# Mutating a nanobody against a bacterial ABM domain

The starting design is a 124-residue nanobody (VHH) modelled against an ABM domain-containing protein from Pseudomonadota.

Target sequence: MPGKPERRAELESKLLYILDQMSKEPDFINTYLHRSLEDPDTLVLYENWACSEQHFKDHHLKASYRREYEAVLADLLKAPRTLEFLTPVRDYQKAGN

Starting nanobody: QVQLVESGGGLVQAGGSLKVSCAASGRTISTLIMAWFRQAPGKEREFVSGIYPLGSAYYADSVKGRFTISRDNTKNTVSLQMDSLKPEDTAVYYCAAANPMLDSIDDPEEYEYWGQGTQVTVSS

Predicted structure:
């Protein structure tokens, strides 16, 4: 999500609100939010959901709590956001912690 | 629902410093926009300072460089450090909280939750 430099605080704040609402959904697993080190106004999310791509598109992307956010998002970005659906292959975690 | 309680107001001489704090309860402030407003006798409530969830801060021109807003999500508090105080800073200081979907951080009508205020008096 490539944000405008002058709108960074607003974009981040609105996104944190959306993530908080998403975290209450029964099929939400987790999300990792990062700033790009090369472009700190670009936010990158890795989201994990216990649902199909179709269900996410039909239900979660159309959730009522997104309406105000989606209405202003284009004004906060310097370029269109990208969205990619992924299938897990493998995850590794440090043992014992 | 969030309840806001201000503290730390008092009487201070011009040129002095004071810190006011706002304790929140009922929910975490980690995703809220927090702000300080003030109201002097016979005047309208005015924006003093606001802080976004990740720490970006905004200030009214009249306090810029003298006041510092901060948040502590672990303690669920917001603070306003006020340095180089002037008699015109005398007011009741209010803590306020808003949903991040607000359009204007400095518009009191966009804030849903308000404290009862703490009096700051700056003597000459």
């Amino acid at each position: 999500m490539p944000g405008k430099p002058e709108r960074r605080a607003e974009l981040e704040s609105k996104l944190l609100y959306i993530l908080d609402q998403m975290s209450k959904e029964p099929d939400f697993i987790n999300t990792y939010l990062h700033r790009s080190l090369e472009d700190p106004d670009t936010l990158v999310l890795y989201e994990n959901w216990a649902c199909s791509e179709q269900h996410f598109k039909d239900h979660h992307l159309k959730a009522s709590y997104r309406r105000e956010y989606e209405a202003v998002l284009a004004d906060l970005l310097k370029a269109p956001r990208t969205l990619e659906f992924l299938t897990p292959v493998r995850d590794y975690q440090k043992a014992g912690n | 629902q969030v309840q806001l309680v201000e503290s730390g107001g008092g009487l201070v001489q011009a040129g002095g410093s004071l810190k006011v704090s706002c304790a929140a309860s009922g929910r975490t402030i980690s995703t809220l926009i927090m702000a300080w407003f003030r109201q002097a006798p016979g005047k309208e409530r005015e924006f003093v300072s606001g802080i976004y969830p990740l720490g970006s801060a905004y200030y009214a021109d009249s306090v810029k460089g003298r006041f510092t807003i901060s948040r502590d999500n672990t303690k669920n508090t917001v603070s306003l450090q006020m340095d180089s105080l002037k008699p015109e800073d005398t007011a009741v200081y209010y803590c306020a909280a808003a949903n991040p979907m607000l359009d204007s951080i400095d518009d009191p009508e966009e804030y849903e939750y308000w404290g009862q205020g703490t009096q700051v008096t700056v003597s000459s």

Numbering runs sequentially along each chain, without an antibody scheme. The nanobody sits mainly on one target helix. Its CDR1 residue T31 and CDR2 residues Y52, P53 and L54 cover target A9, E12, S13 and L16. In CDR3, N99 through L102 meet target S13, K14 and Y17, and reach Y69 in another helical stretch.

All structures and binding effects here come from a prediction model, with no laboratory measurement behind them. Each design is compared with the baseline, the best design up to that point.

## Y52W

Binder Y52 in CDR2 lies against target A9 and S13. Would tryptophan's larger ring serve better?

Result: The design ranks worse, and the model cannot place it with confidence. One possibility is that the loop, as it stands, does not accommodate the indole.

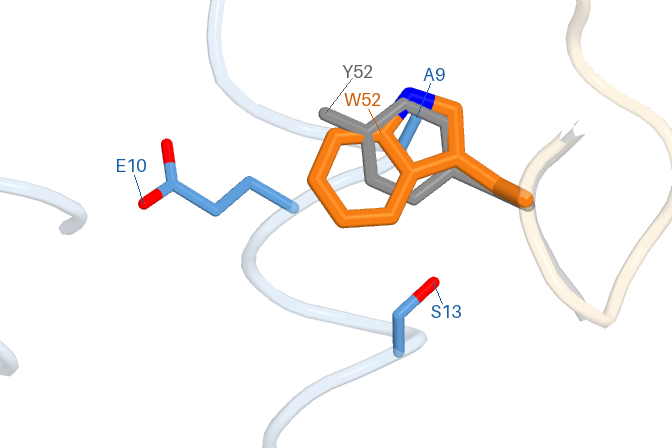
Y52W beside target A9, E10 and S13, with the old side chain gray, the new one orange and target residues blue. In every panel, a dashed line is a polar contact in that particular model; the text follows the consensus of the predictions, so the two can differ.

## Y52V

What if the same tyrosine, over target A9 and S13, shrinks to valine?

Result: Valine is expected to reduce affinity, and no reliable pose emerges. A short, branched side chain probably cannot cover the helix surface that a ring reaches.

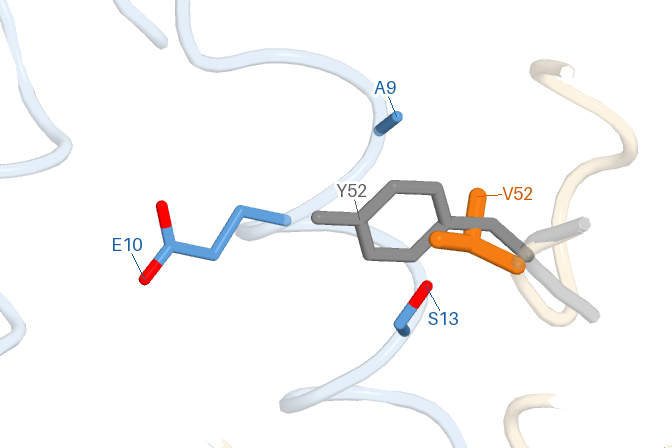
Y52V laid onto the earlier design's pose, with target A9, E10 and S13.

## L54K

Binder L54 in CDR2 touches target E12 and L16. Could a lysine profit from the nearby glutamate?

Result: This is a poorer predicted binder, with an uncertain placement. Any attraction to target E12 may fail to repay the lost hydrophobic contact with L16.

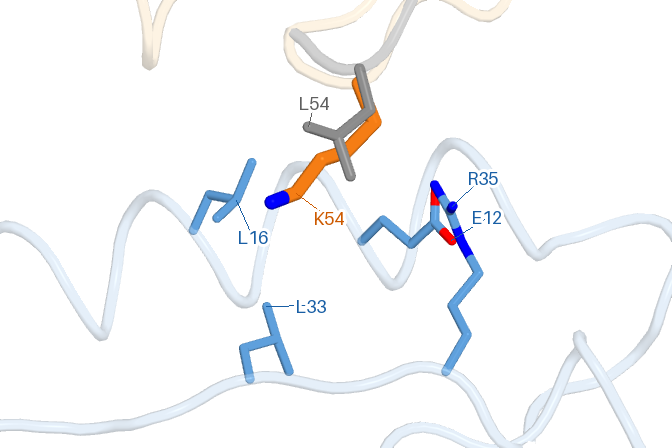
L54K laid onto the earlier design's pose, with target E12, L16, L33 and R35.

## M101F

Binder M101 in CDR3 nestles among target K14, Y17 and Y69. Does phenylalanine suit these aromatic neighbours?

Result: The design is predicted to bind worse and has no dependable docking position. Methionine can bend to fit an irregular space, which a rigid ring may be unable to do.

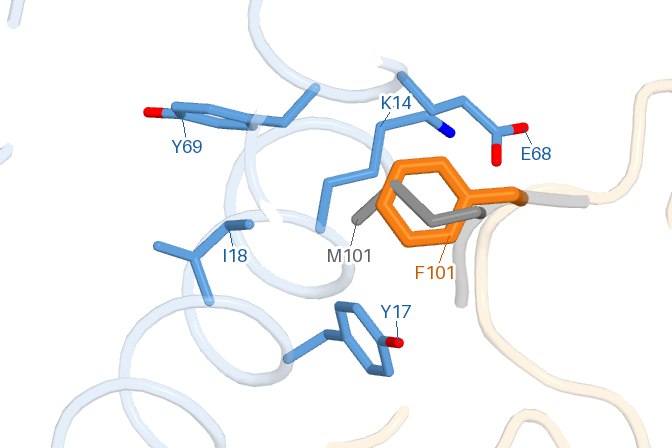
M101F with target K14, Y17, I18, E68 and Y69.

## L54I

Isoleucine has the same atoms as leucine. Can it take over binder L54's contacts with target E12 and L16?

Result: It ranks worse, again without a trustworthy pose. Branching closer to the backbone may matter here, though that is an inference from chemistry alone.

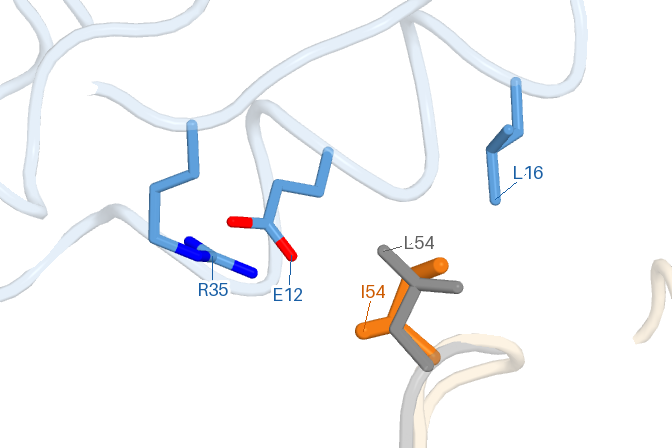
L54I with target E12, L16 and R35.

## P53L

Binder P53 in CDR2 rests on target S13. What happens when leucine replaces its backbone-locking ring?

Result: The mutation is expected to enhance affinity greatly, and P53L enters the baseline. L53 keeps the contact with target S13, adds a backbone hydrogen bond to it and reaches L16. Binder T31 also gains a contact with target D20.

Leucine offers a backbone NH, which proline lacks, and a longer hydrophobic side chain. Either could help seat the loop on the helix, and this design cannot separate the two.

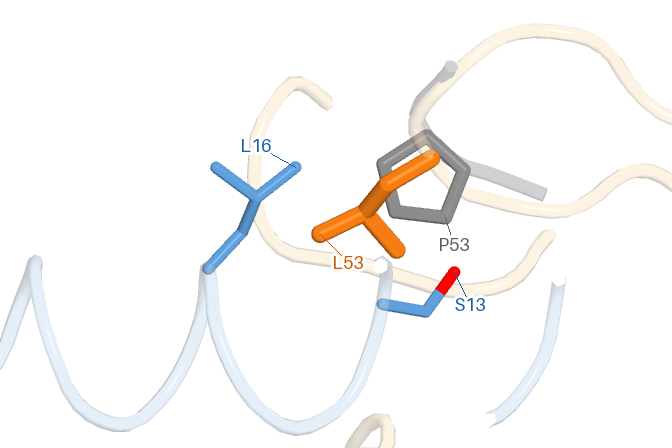
P53L with target S13 and L16.

## L54K with L53 in place

Binder L54 still meets target E12 and L16. Does lysine fare differently beside the new leucine?

Result: The design is predicted to bind far worse, and its position on the target is unresolved. Lysine has now lost in both backgrounds, suggesting that the hydrophobic fit counts for more than a possible salt bridge.

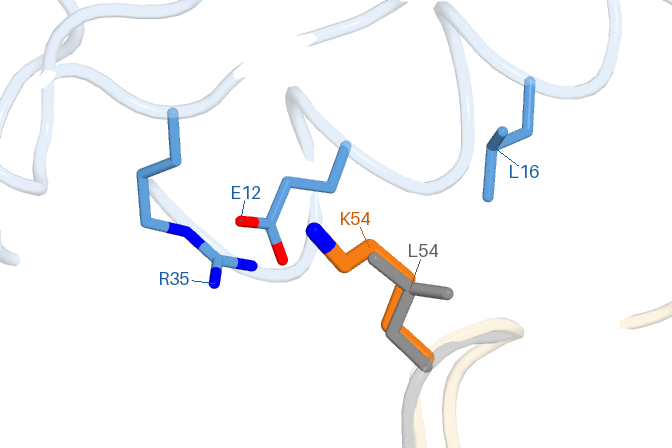
L54K laid onto the earlier design's pose, with target E12, L16 and R35.

## P100G

Binder P100 in CDR3 touches target S13 and Y17, and its backbone hydrogen-bonds to K14. How does exchanging this proline for glycine play out?

Result: It ranks far worse, with no convincing pose. Glycine removes both the ring's contact surface and its restraint on the backbone, so CDR3 may no longer hold its binding shape.

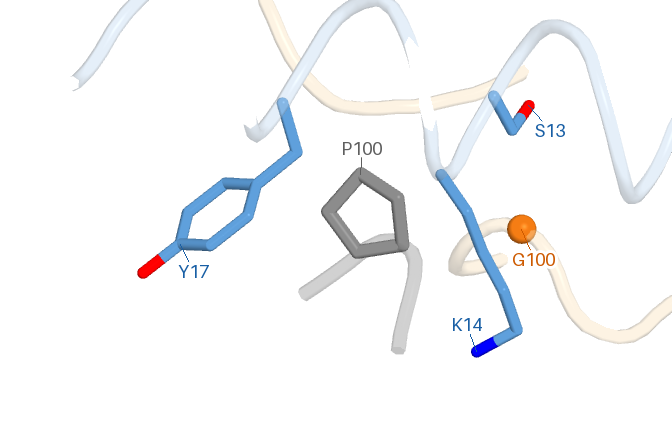
P100G with target S13, K14 and Y17.

## Y52W with L53 in place

In the current baseline, binder Y52 lies against target A9 and E10. How does tryptophan do in this setting?

Result: It is a better predicted binder, and Y52W joins P53L in the baseline. W52 spans target A9, E10 and S13, while binder P100 gives up its S13 contact.

The same mutation ranked worse beside P53. The likely explanation is that L53 changes how the loop sits, letting the broad indole lie along the helix. A mutation's value can depend on its neighbours.

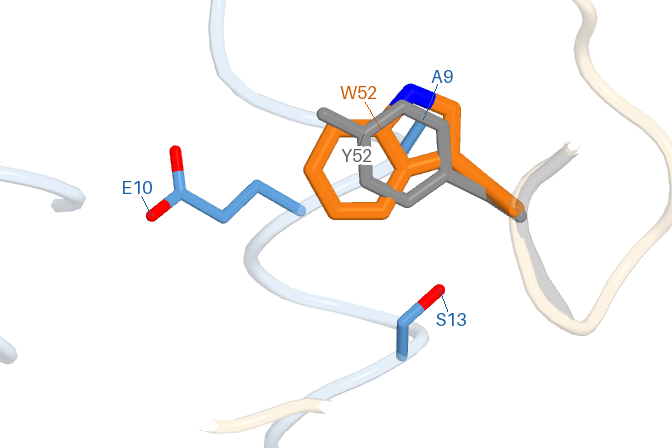
Y52W with target A9, E10 and S13.

## P100L

Binder P100 now touches target Y17 and retains its backbone hydrogen bond to K14. Would leucine do here what it did at position 53?

Result: P100L is expected to reduce affinity sharply, and the model finds no secure placement. With both a smaller and a larger replacement faring badly, proline's particular geometry seems to be what matters.

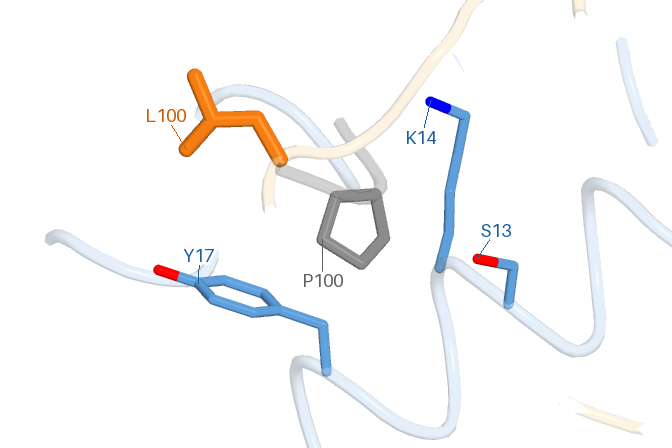
P100L with target S13, K14 and Y17.

## N99V

Binder N99 in CDR3 leans on target Y17. Is nonpolar valine a better partner for that ring?

Result: The design ranks worse. V99 still touches target Y17, and binder P100 regains S13, so the contacts do not explain the decline.

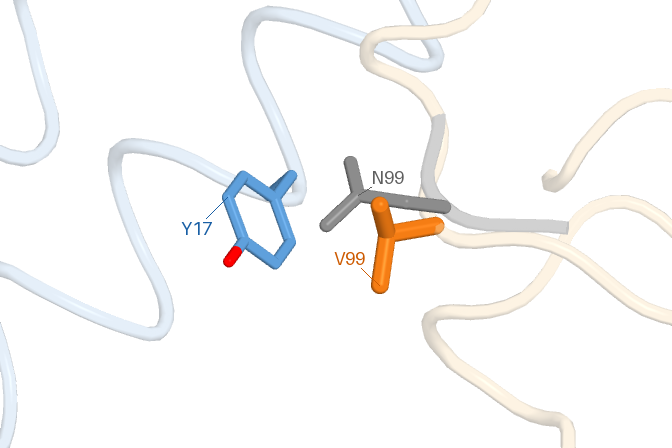
N99V with target Y17.

## S56G

Binder S56 in CDR2 only grazes target A9. Does removing its side chain matter?

Result: This is a far poorer predicted binder. G56 still just brushes target A9, but binder T31 loses its contact with D20. Glycine may loosen CDR2 and shift how the nanobody sits, so even a peripheral residue could support the interface indirectly.

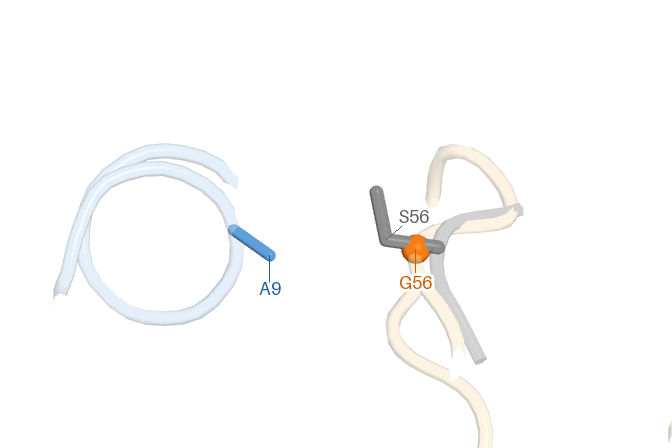
S56G with target A9.

## D103S

Binder D103 in CDR3 makes a marginal contact with target E10. What follows if serine removes one of these two negative charges?

Result: Predicted binding is essentially unchanged, and the baseline keeps D103. S103 has no consistent contact with the target. Any repulsion between the acids is probably weak at this edge of the site.

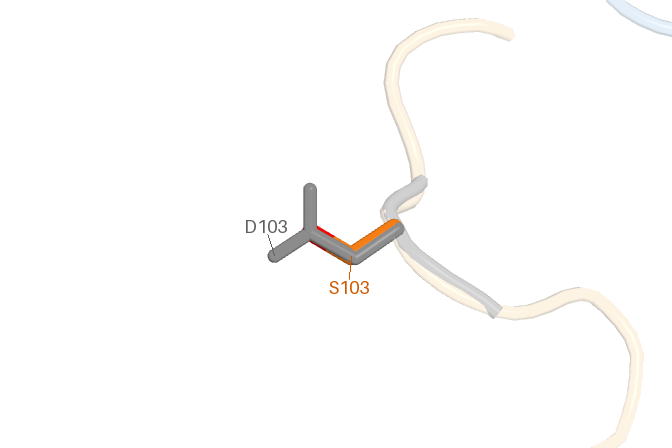
D103S, with no target residue close enough to be drawn.

## M101F with W52 and L53 in place

Binder M101 now contacts target K14, Y17, E68 and Y69. Is there a place for phenylalanine in this arrangement?

Result: The design is predicted to bind far worse. F101 keeps target Y17 and E68 but loses K14 and Y69. Binder N99 also loses Y17, although P100 gains side-on packing with target S13 and K14. The ring appears to fit less fully than methionine and to disturb the loop, consistent with its earlier showing.

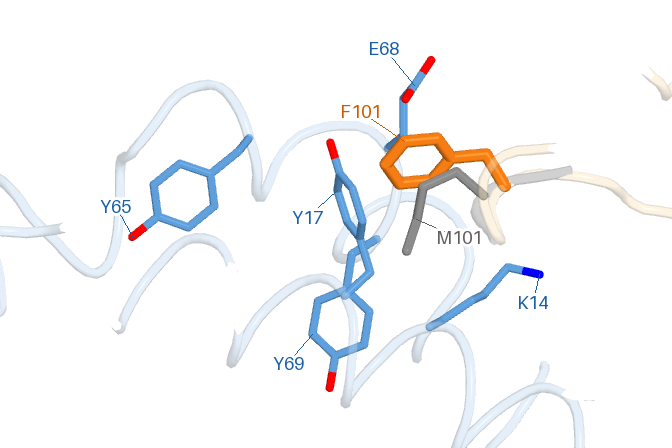
M101F with target K14, Y17, Y65, E68 and Y69.

## T31Y

Binder T31 in CDR1 sits against target D20. What does a much larger tyrosine bring?

Result: It ranks about the same, so T31 stays. Y31 touches target L16 as well as D20, and binder N99 gains a hydrogen bond to target Y17. There seems to be room here, but the added contacts bring no clear predicted benefit.

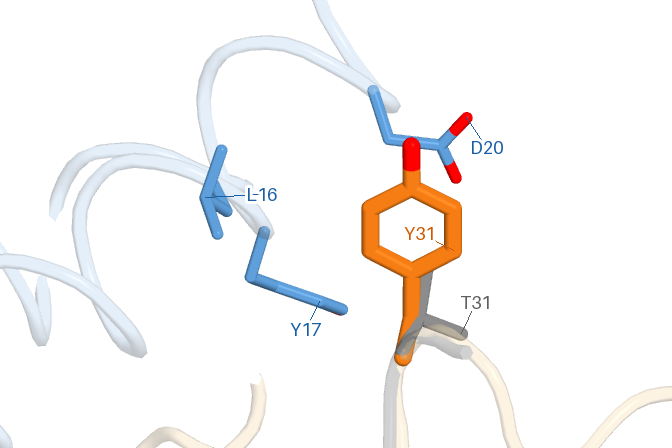
T31Y with target L16, Y17 and D20.

## L102R

Binder L102 in CDR3 hydrogen-bonds to target K14 through its backbone. Is its side chain free to become arginine?

Result: Arginine is expected to reduce affinity greatly. The backbone bond persists, so the contacts leave the drop unexplained. A positive charge near target K14 could be unfavorable, or leucine may help support the loop.

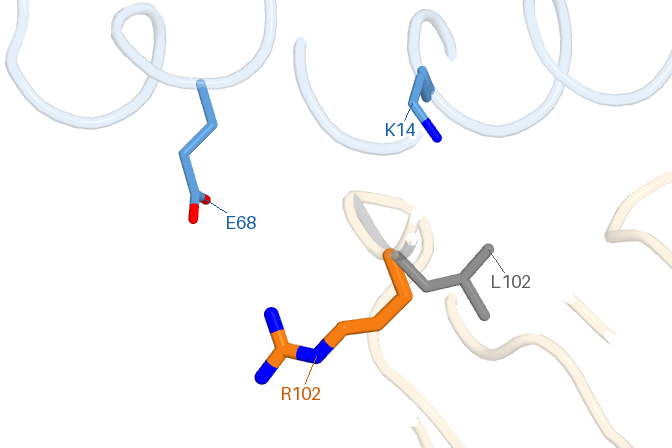
L102R with target K14 and E68.

## L54I with W52 and L53 in place

Binder L54 continues to touch target E12 and L16. With both preceding residues changed, how does isoleucine compare?

Result: It ranks far worse. I54 keeps both contacts, but binder W52 loses target S13. The altered branching may nudge the neighbouring residues out of position, which would fit isoleucine's poor showing in both backgrounds.

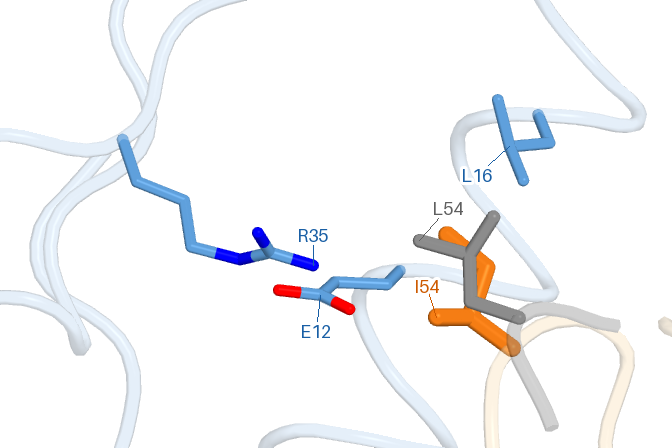
L54I with target E12, L16 and R35.

## The final design: Y52W/P53L

The best design overall carries Y52W/P53L and is predicted to bind far better than the starting nanobody. Its modelled interface is moderately confident, and whether it really binds is unknown.

Final nanobody: QVQLVESGGGLVQAGGSLKVSCAASGRTISTLIMAWFRQAPGKEREFVSGIWLLGSAYYADSVKGRFTISRDNTKNTVSLQMDSLKPEDTAVYYCAAANPMLDSIDDPEEYEYWGQGTQVTVSS

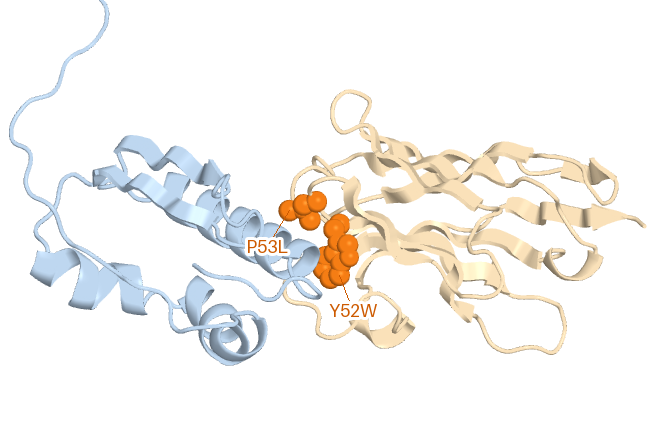
The whole final complex, with the target pale blue, the binder pale orange and the side chains that differ from the start as orange spheres.

## What this target wants from a binder

The predictions favor a CDR2 that lays aromatic and hydrophobic side chains along the target helix. Binder L53 brings the largest gain, contacting target S13 and L16 and forming a backbone hydrogen bond to S13. With it in place, W52 covers target A9, E10 and S13. Position 54, against target E12 and L16, prefers leucine to lysine or isoleucine.

In CDR3, the predictions favor rigid P100 beside target Y17 and flexible M101 among target K14, Y17, E68 and Y69. The backbones of binder P100 and L102 hydrogen-bond to target K14, and asparagine is preferred to valine at binder position 99.

The substitutions to avoid, on these predictions, also include valine at binder position 52, glycine at 56 or 100, leucine at 100, phenylalanine at 101 and arginine at 102. Binder positions 31 and 103 each tolerate the one alternative tried. Throughout, shape and loop support appear to count for more than simply adding contacts or placing a charge beside its opposite.